# Minibinder replacements against a Chlorobiota nucleotidyltransferase

The target was a nucleotidyltransferase family protein from a Chlorobiota bacterium.

Target sequence: MPVFDLLKRITGIFKSLNIPYMLSGSMAMNFYSVTRATRDIDIVVHIQEKNIENFISNLNDFYFNKETIKKEIRKKGMFNIIDFKSGFKVDIIILKDTDYFLQAFKNKKISNELGYEIYVISLEDLILSKILWIQQLQSEKQKEDIKMLLNSDNIDIQYINKWINNLNLNTFGLI

Starting binder: MSAREILKNIFRNIPSEDARALSQRLKDEGFFPIVPETVDEAHAALDKLSDAQLSAALKVAPKVLRGRQ

Predicted structure:
């Protein structure tokens, strides 16, 4: 599967550079028994400005804009890179320095389901990440993803409700 | 994954300014008869190419895009 080959390559880069990361987005749903055919990879990374040049030097197989990468890392935003081998997009999201995003990053899980170690967003934080997304743009696709994830066993619903209340999130009736 | 699929993904995912530059280069090299103006038009143009043409076009794309980084 080309997208899983890309996932291995990009997470391998972060591992080799000792850049902490966690897989998020629709690809992460596959680790929670919700199959999604997605061509996009979303990764939250904790990267410092001093590591920008070393990170860029490892992107030989990717199309990227160097000035965009520098700008987004500095402002804790996001940018994408495009894999020349597949044409697939990787969205790199810079870890925000707020209580919630730091907690979500701390909660990341190690998975070996793919035959190698990969850090993945927790189930509860994946649900919260999709709720955060629909604050900006309502999407029936994202709402359906939330519903499907909520059907999982052993959800810490008290944790989710805590952050919904703390962040004053509109759940649109989904929770 | 086929060269057609890879090129279609590239056109879908790169910024529109870069897609125009790639389209122009592929026209100049004789792969496209006219410059496509949309992703759908670029995809239709790619569907008209042979596998050999697609393999050659796929070698061109990094050259164009790396020059724009």

All structures and outcomes below were computed from predictions of the interface, and none was measured.

## The first helix and the contacts around target Tyr63

The first mutant combined Ile10Met and Asn13Pro in the binder's first helix. Ile10 only grazed target Phe84 and Gly87, while Asn13 lay against target Ile82 and Lys89 and hydrogen-bonded to the Gly87 backbone. With both replacements, the binder ranked far below the starting design in predicted binding. No reliable pose emerged. Proline may have disrupted the helix, although neither replacement was tested alone.

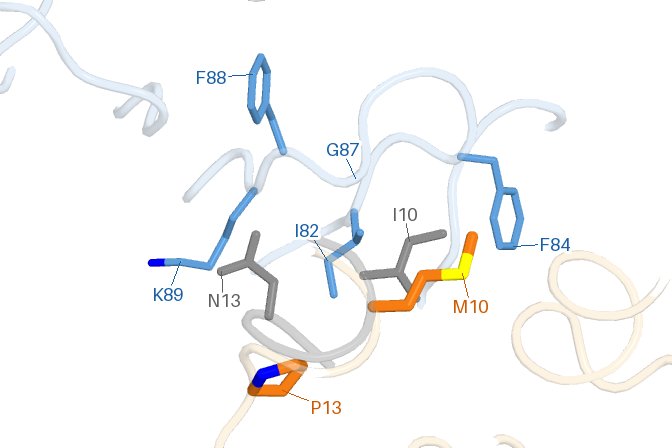
Ile10Met and Asn13Pro laid onto the earlier pose, with old side chains gray, new ones orange, and target residues, including Ile82, Phe84, Gly87 and Lys89, blue. Throughout, dashed lines are the polar contacts of just the one model drawn; the text follows the consensus of the predictions, so the two can differ.

Leu65Tyr changed a fourth-helix leucine that rested against target Tyr63 and Phe84. With it in place, the binder was predicted to bind worse, leaving the starting design as the current lead. Tyrosine touched both rings, but binder Arg66 lost target Phe84, and binder Gln69 lost target Phe62 and Tyr63. The bulkier side chain probably displaced its neighbours.

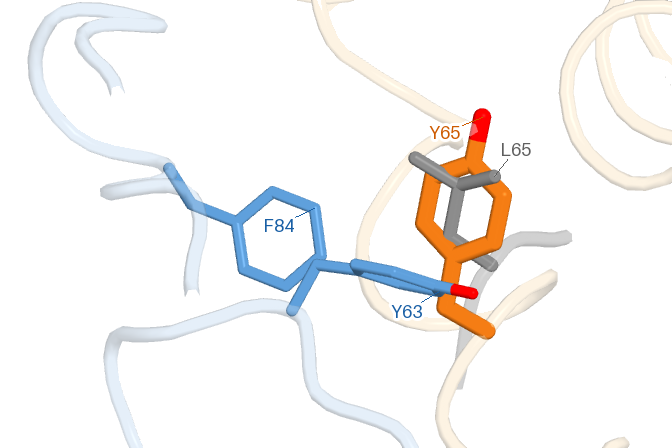
Leu65Tyr beside target Tyr63 and Phe84.

Pro15Asn replaced a loop proline that leaned on target Tyr63. In the model, this mutant appeared to outbind the current lead, and it was carried forward. Asn15 hydrogen-bonded to target Tyr63 through both backbone and side chain, and binder Asp18 gained packing against that ring as binder Gln69 lost it. Proline lacks a backbone NH, so supplying one may have helped.

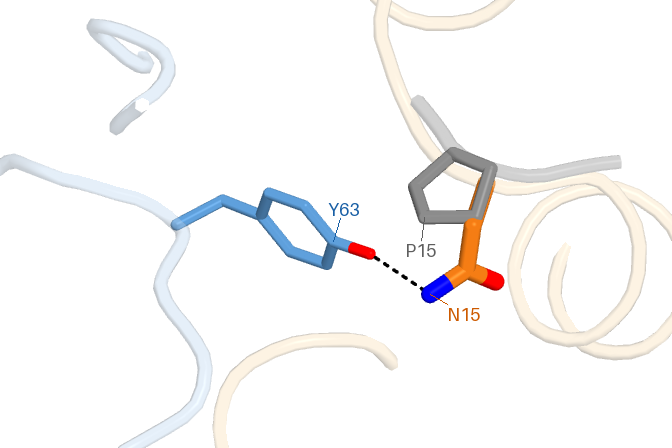
Pro15Asn beside target Tyr63.

## The ends of the binder and the fourth helix

Met1Leu and Asn9Ser came together. Binder Met1 nestled against target Pro2, Ser86 and Phe88; first-helix Asn9 hydrogen-bonded to target Arg39 and the Ser86 backbone and touched Gly87 and Phe88. The pair greatly impaired predicted binding. Leu1 kept the same partners as methionine, whereas Ser9 reached only target Gly87, now bonding to its backbone. Serine's shorter reach could explain the loss, but leucine may have contributed.

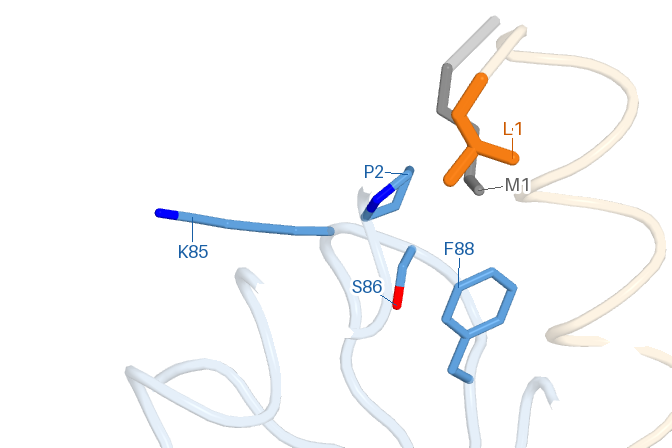
Met1Leu among target Pro2, Lys85, Ser86 and Phe88.

Arg66Leu replaced a fourth-helix arginine that bonded to the backbone of target Asn60 and lay against Phe84. The mutant ranked below the current lead in computed binding. Leucine preserved the packing but could not donate the hydrogen bond, suggesting that arginine's polar tip mattered.

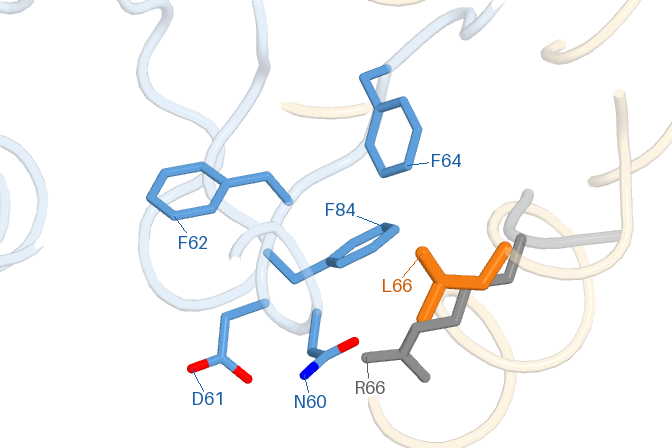
Arg66Leu near target Asn60, Phe62 and Phe84.

Met1Val altered only the binder's terminal residue, which touched target Pro2, Ser86 and Phe88. With valine there, the binder was expected to bind far worse. Of those partners only Pro2 remained, so the short, branched side chain probably could not span the patch.

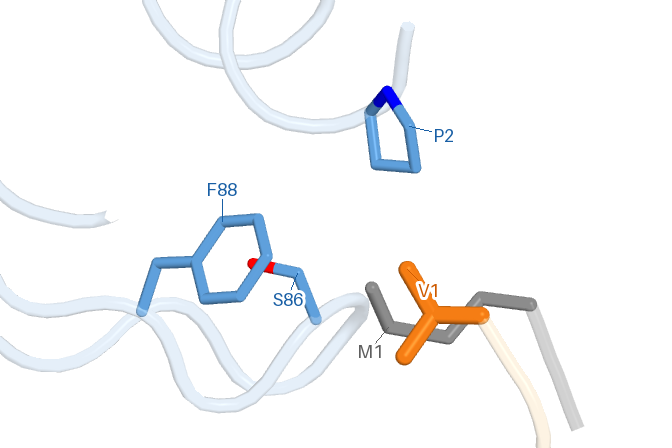
Met1Val with target Pro2, Ser86 and Phe88.

Asn15Lys was paired with Gln69Arg. Binder Asn15 hydrogen-bonded to target Tyr63, and the terminal Gln69 bonded to the backbone of target Phe62 and touched Phe64. The modelled mutant appeared to outperform the current lead and took its place. Lys15 kept only the backbone bond to target Tyr63, while Arg69 bonded to the backbones of target Leu59, Asn60 and Phe62 and rested against Asn60 and Phe64. Arginine's guanidinium group suits clustered carbonyl oxygens, making it the likelier contributor, though it was not tested alone.

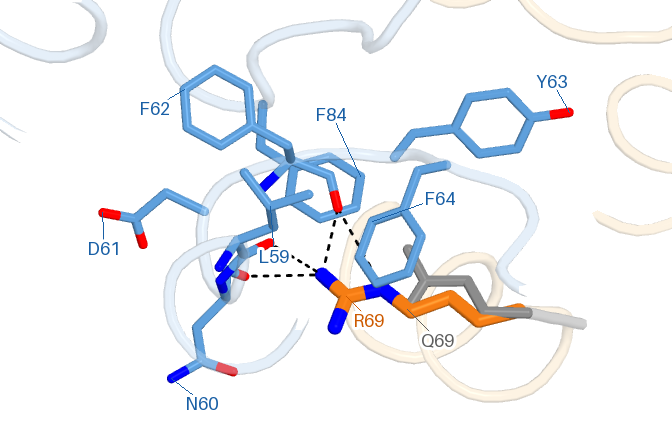
Gln69Arg beside the target loop from Leu59 to Phe64.

Pro62Arg replaced a fourth-helix proline in contact with target Phe84. It improved predicted binding, and this mutant became the current lead. Arg62 still lay against that phenylalanine and also hydrogen-bonded to its backbone. Elsewhere, binder Asn13 gained contact with target Lys89, and binder Lys15 lost its bond to target Tyr63. Arginine plausibly helped by combining a greasy stem with a hydrogen-bonding tip.

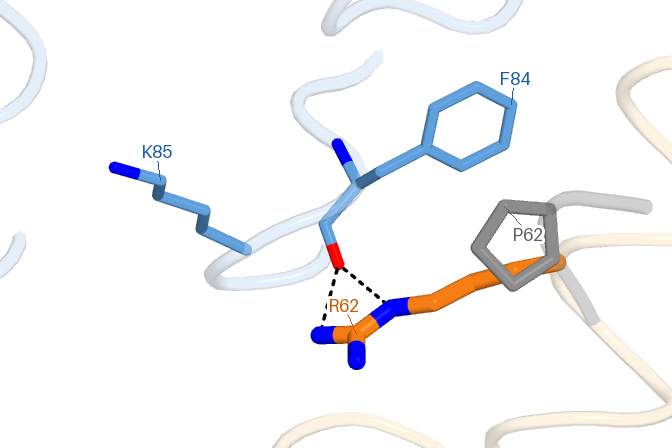
Pro62Arg beside target Phe84 and Lys85.

## The target loops bearing Ser86 and Tyr63

Ile6Lys put a charge into the first helix, where isoleucine sat against target Lys85 and Ser86. The mutant ranked far below the current lead in predicted binding and could not be placed with confidence. Lost nonpolar packing or repulsion from target Lys85 might have been responsible, but there were no contacts to check.

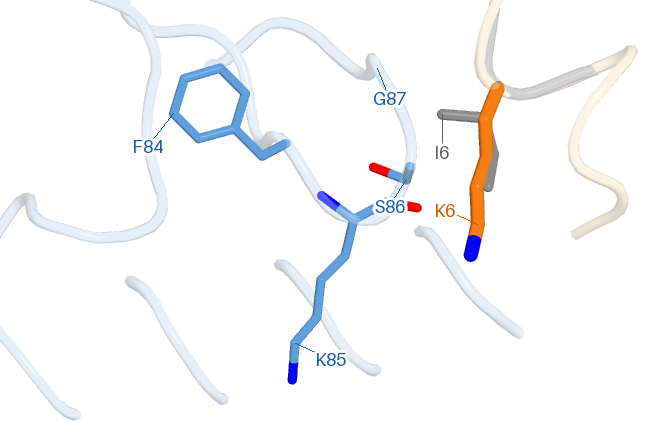
Ile6Lys laid onto the earlier pose, near target Phe84, Lys85, Ser86 and Gly87.

Leu65Glu introduced an acid where the binder's leucine met target Tyr63 and Phe84. With glutamate in place, the binder was predicted to bind far worse. Glu65 touched both rings and bonded to the backbone of target Phe64, and binder Ile10 and Arg68 picked up contacts. However, binder Arg62 and Arg66 lost their bonds to the target backbone, and Arg66 left target Phe84. The carboxylate may have been costly to bury and may have diverted those arginines.

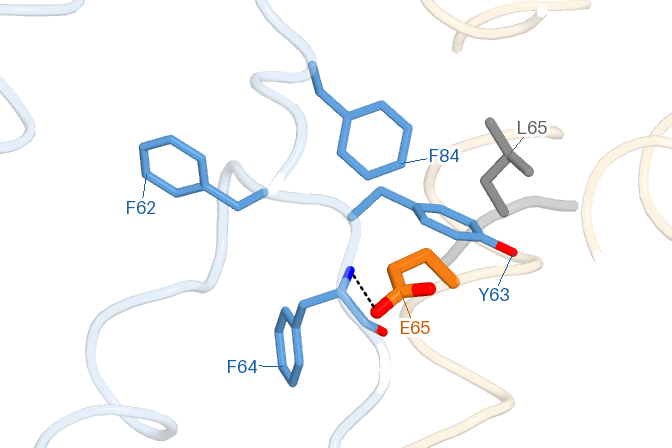
Leu65Glu among target Phe62, Tyr63, Phe64 and Phe84.

Asp18Ile changed a second-helix residue that both touched and hydrogen-bonded to target Tyr63. The modelled binder appeared to roughly match the current lead, which was retained. Isoleucine kept the packing without the bond, suggesting that the bond was dispensable or that nonpolar contact compensated.

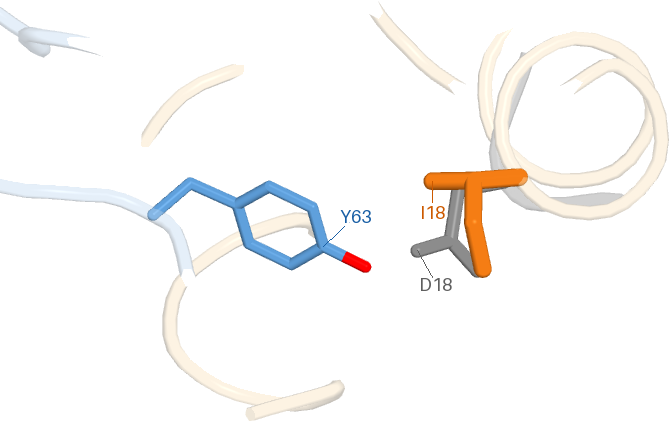
Asp18Ile beside target Tyr63.

Ile14Thr and Lys15Glu altered the loop after the binder's first helix. Ile14 pressed against target Tyr63 and Ile82, while Lys15 only brushed target Tyr63 and Asn65. Together they impaired predicted binding. Thr14 made only faint contact and Glu15 had no stable partner, although binder Arg62 gained a bond to the backbone of target Lys85. Weaker hydrophobic packing at position 14 was a plausible cause, inseparable here from the charge reversal.

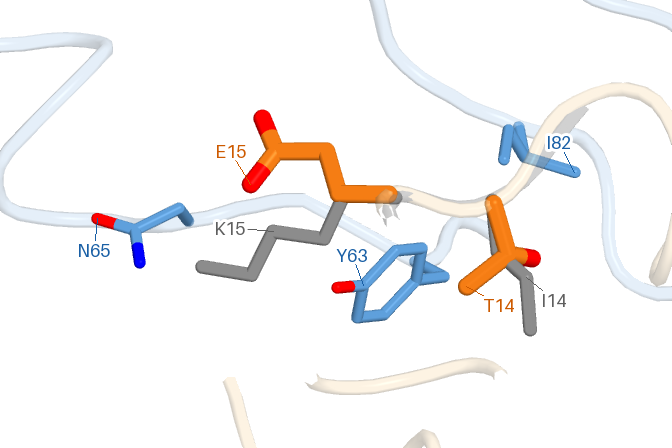
Ile14Thr and Lys15Glu near target Tyr63, Asn65 and Ile82.

Ile6His was combined with Arg69Trp. Binder Ile6 touched target Lys85 and Ser86; binder Arg69 bonded to the backbones of target Leu59, Asn60 and Phe62 and lay against Tyr63 and Phe64. In computed binding, the mutant fell far below the current lead. It gave no dependable pose, so contacts could not explain the result. Either ring might have fitted poorly, and tryptophan was unlikely to reproduce arginine's hydrogen bonds.

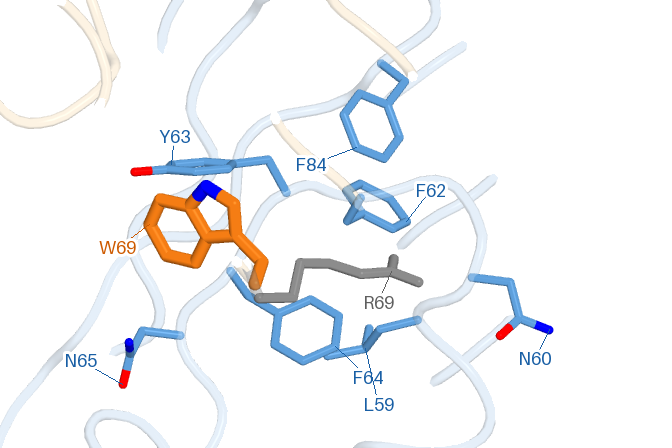
Arg69Trp laid onto the earlier pose, near target Leu59, Asn60, Phe62, Tyr63 and Phe64.

Asp18Glu and Leu65Met changed binder residues that both contacted target Tyr63, with the leucine also reaching Phe84. With these in place, the binder was expected to bind about as well, and the current lead stayed. Both new residues preserved the old contacts, and binder Arg62 added a bond to the backbone of target Lys85. Conserving the acid and the flexible nonpolar side chain probably explained the tolerance.

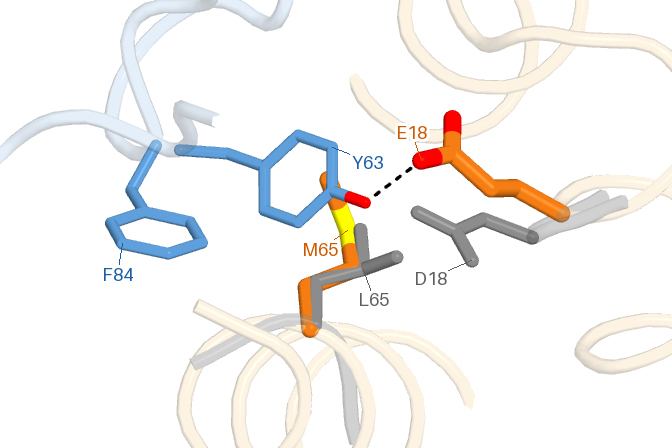
Asp18Glu and Leu65Met with target Tyr63 and Phe84.

Ile6Asn placed an amide where the binder's isoleucine met target Lys85 and Ser86. In the prediction, the mutant appeared to underperform the current lead. Asn6 bonded to the backbones of target Phe84, Lys85 and Gly87 and still touched Ser86, but no longer packed against Lys85. The new bonds probably did not repay the lost packing and the cost of stripping water from the amide.

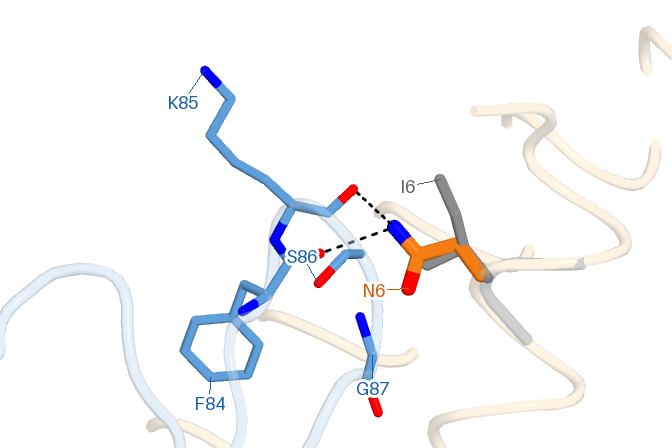
Ile6Asn beside target Phe84, Lys85, Ser86 and Gly87.

Ile6Ser came with Arg62Met. Binder Ile6 rested on target Lys85 and Ser86, while binder Arg62 lay against target Phe84 and bonded to its backbone. The pair sharply reduced predicted binding. Ser6 traded packing on target Lys85 for a backbone bond, and Met62 kept arginine's packing without its bond. Binder Asn13 lost target Lys89, although binder Lys15 regained its bond to target Tyr63 and binder Arg66 formed a salt bridge with target Asp61. Either replacement could have driven the decline.

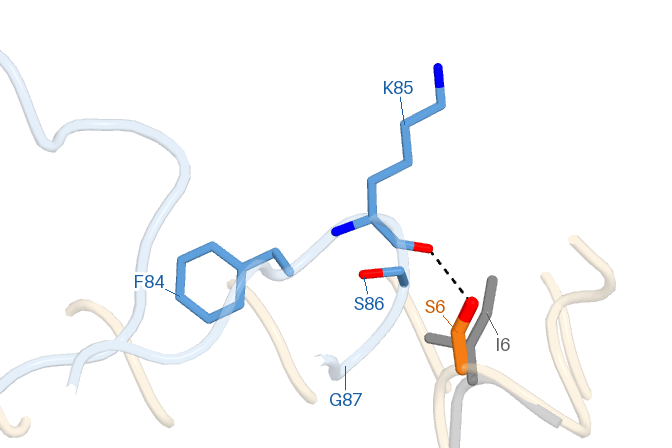
Ile6Ser beside target Phe84, Lys85, Ser86 and Gly87.

## The whole interface

The best design was the lead established by Pro62Arg. It differed from the start by Pro15Lys (reached through asparagine), Pro62Arg and Gln69Arg, ranked far higher in predicted binding, and had a confidently modelled interface.

Final binder: MSAREILKNIFRNIKSEDARALSQRLKDEGFFPIVPETVDEAHAALDKLSDAQLSAALKVARKVLRGRR

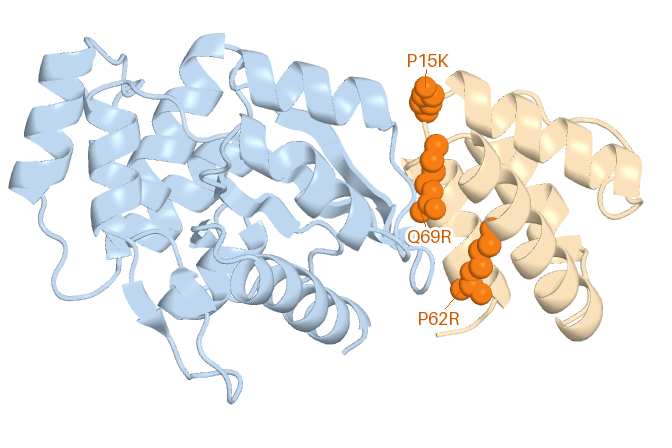
The final complex, with the target pale blue, the binder pale orange, and Pro15Lys, Pro62Arg and Gln69Arg as orange spheres.

The predictions favored nonpolar packing supported by long side chains that hydrogen-bonded to the target backbone. Along target Lys85 to Lys89, that meant a far-reaching methionine at binder position 1 and isoleucine at 6. Binder Asn9 and Asn13 also gripped this stretch, though each was changed only in a pair. Around target Tyr63 and Phe84, the models favored aliphatic residues at binder positions 14 and 65, and arginines at 62, 66 and probably 69 to reach the backbone of target Phe84 and of the loop around Asn60. Binder position 18 was tolerant, and Lys15 ended with little direct contact.

The predictions argued against shortening binder position 1, polar or charged residues at 6, and tyrosine or an acid at 65. Paired replacements also cast doubt on proline in the first helix. Extra hydrogen bonds were favored where packing was largely preserved, and did not rescue mutants that gave up key nonpolar contacts or the arginines' hold on the backbone.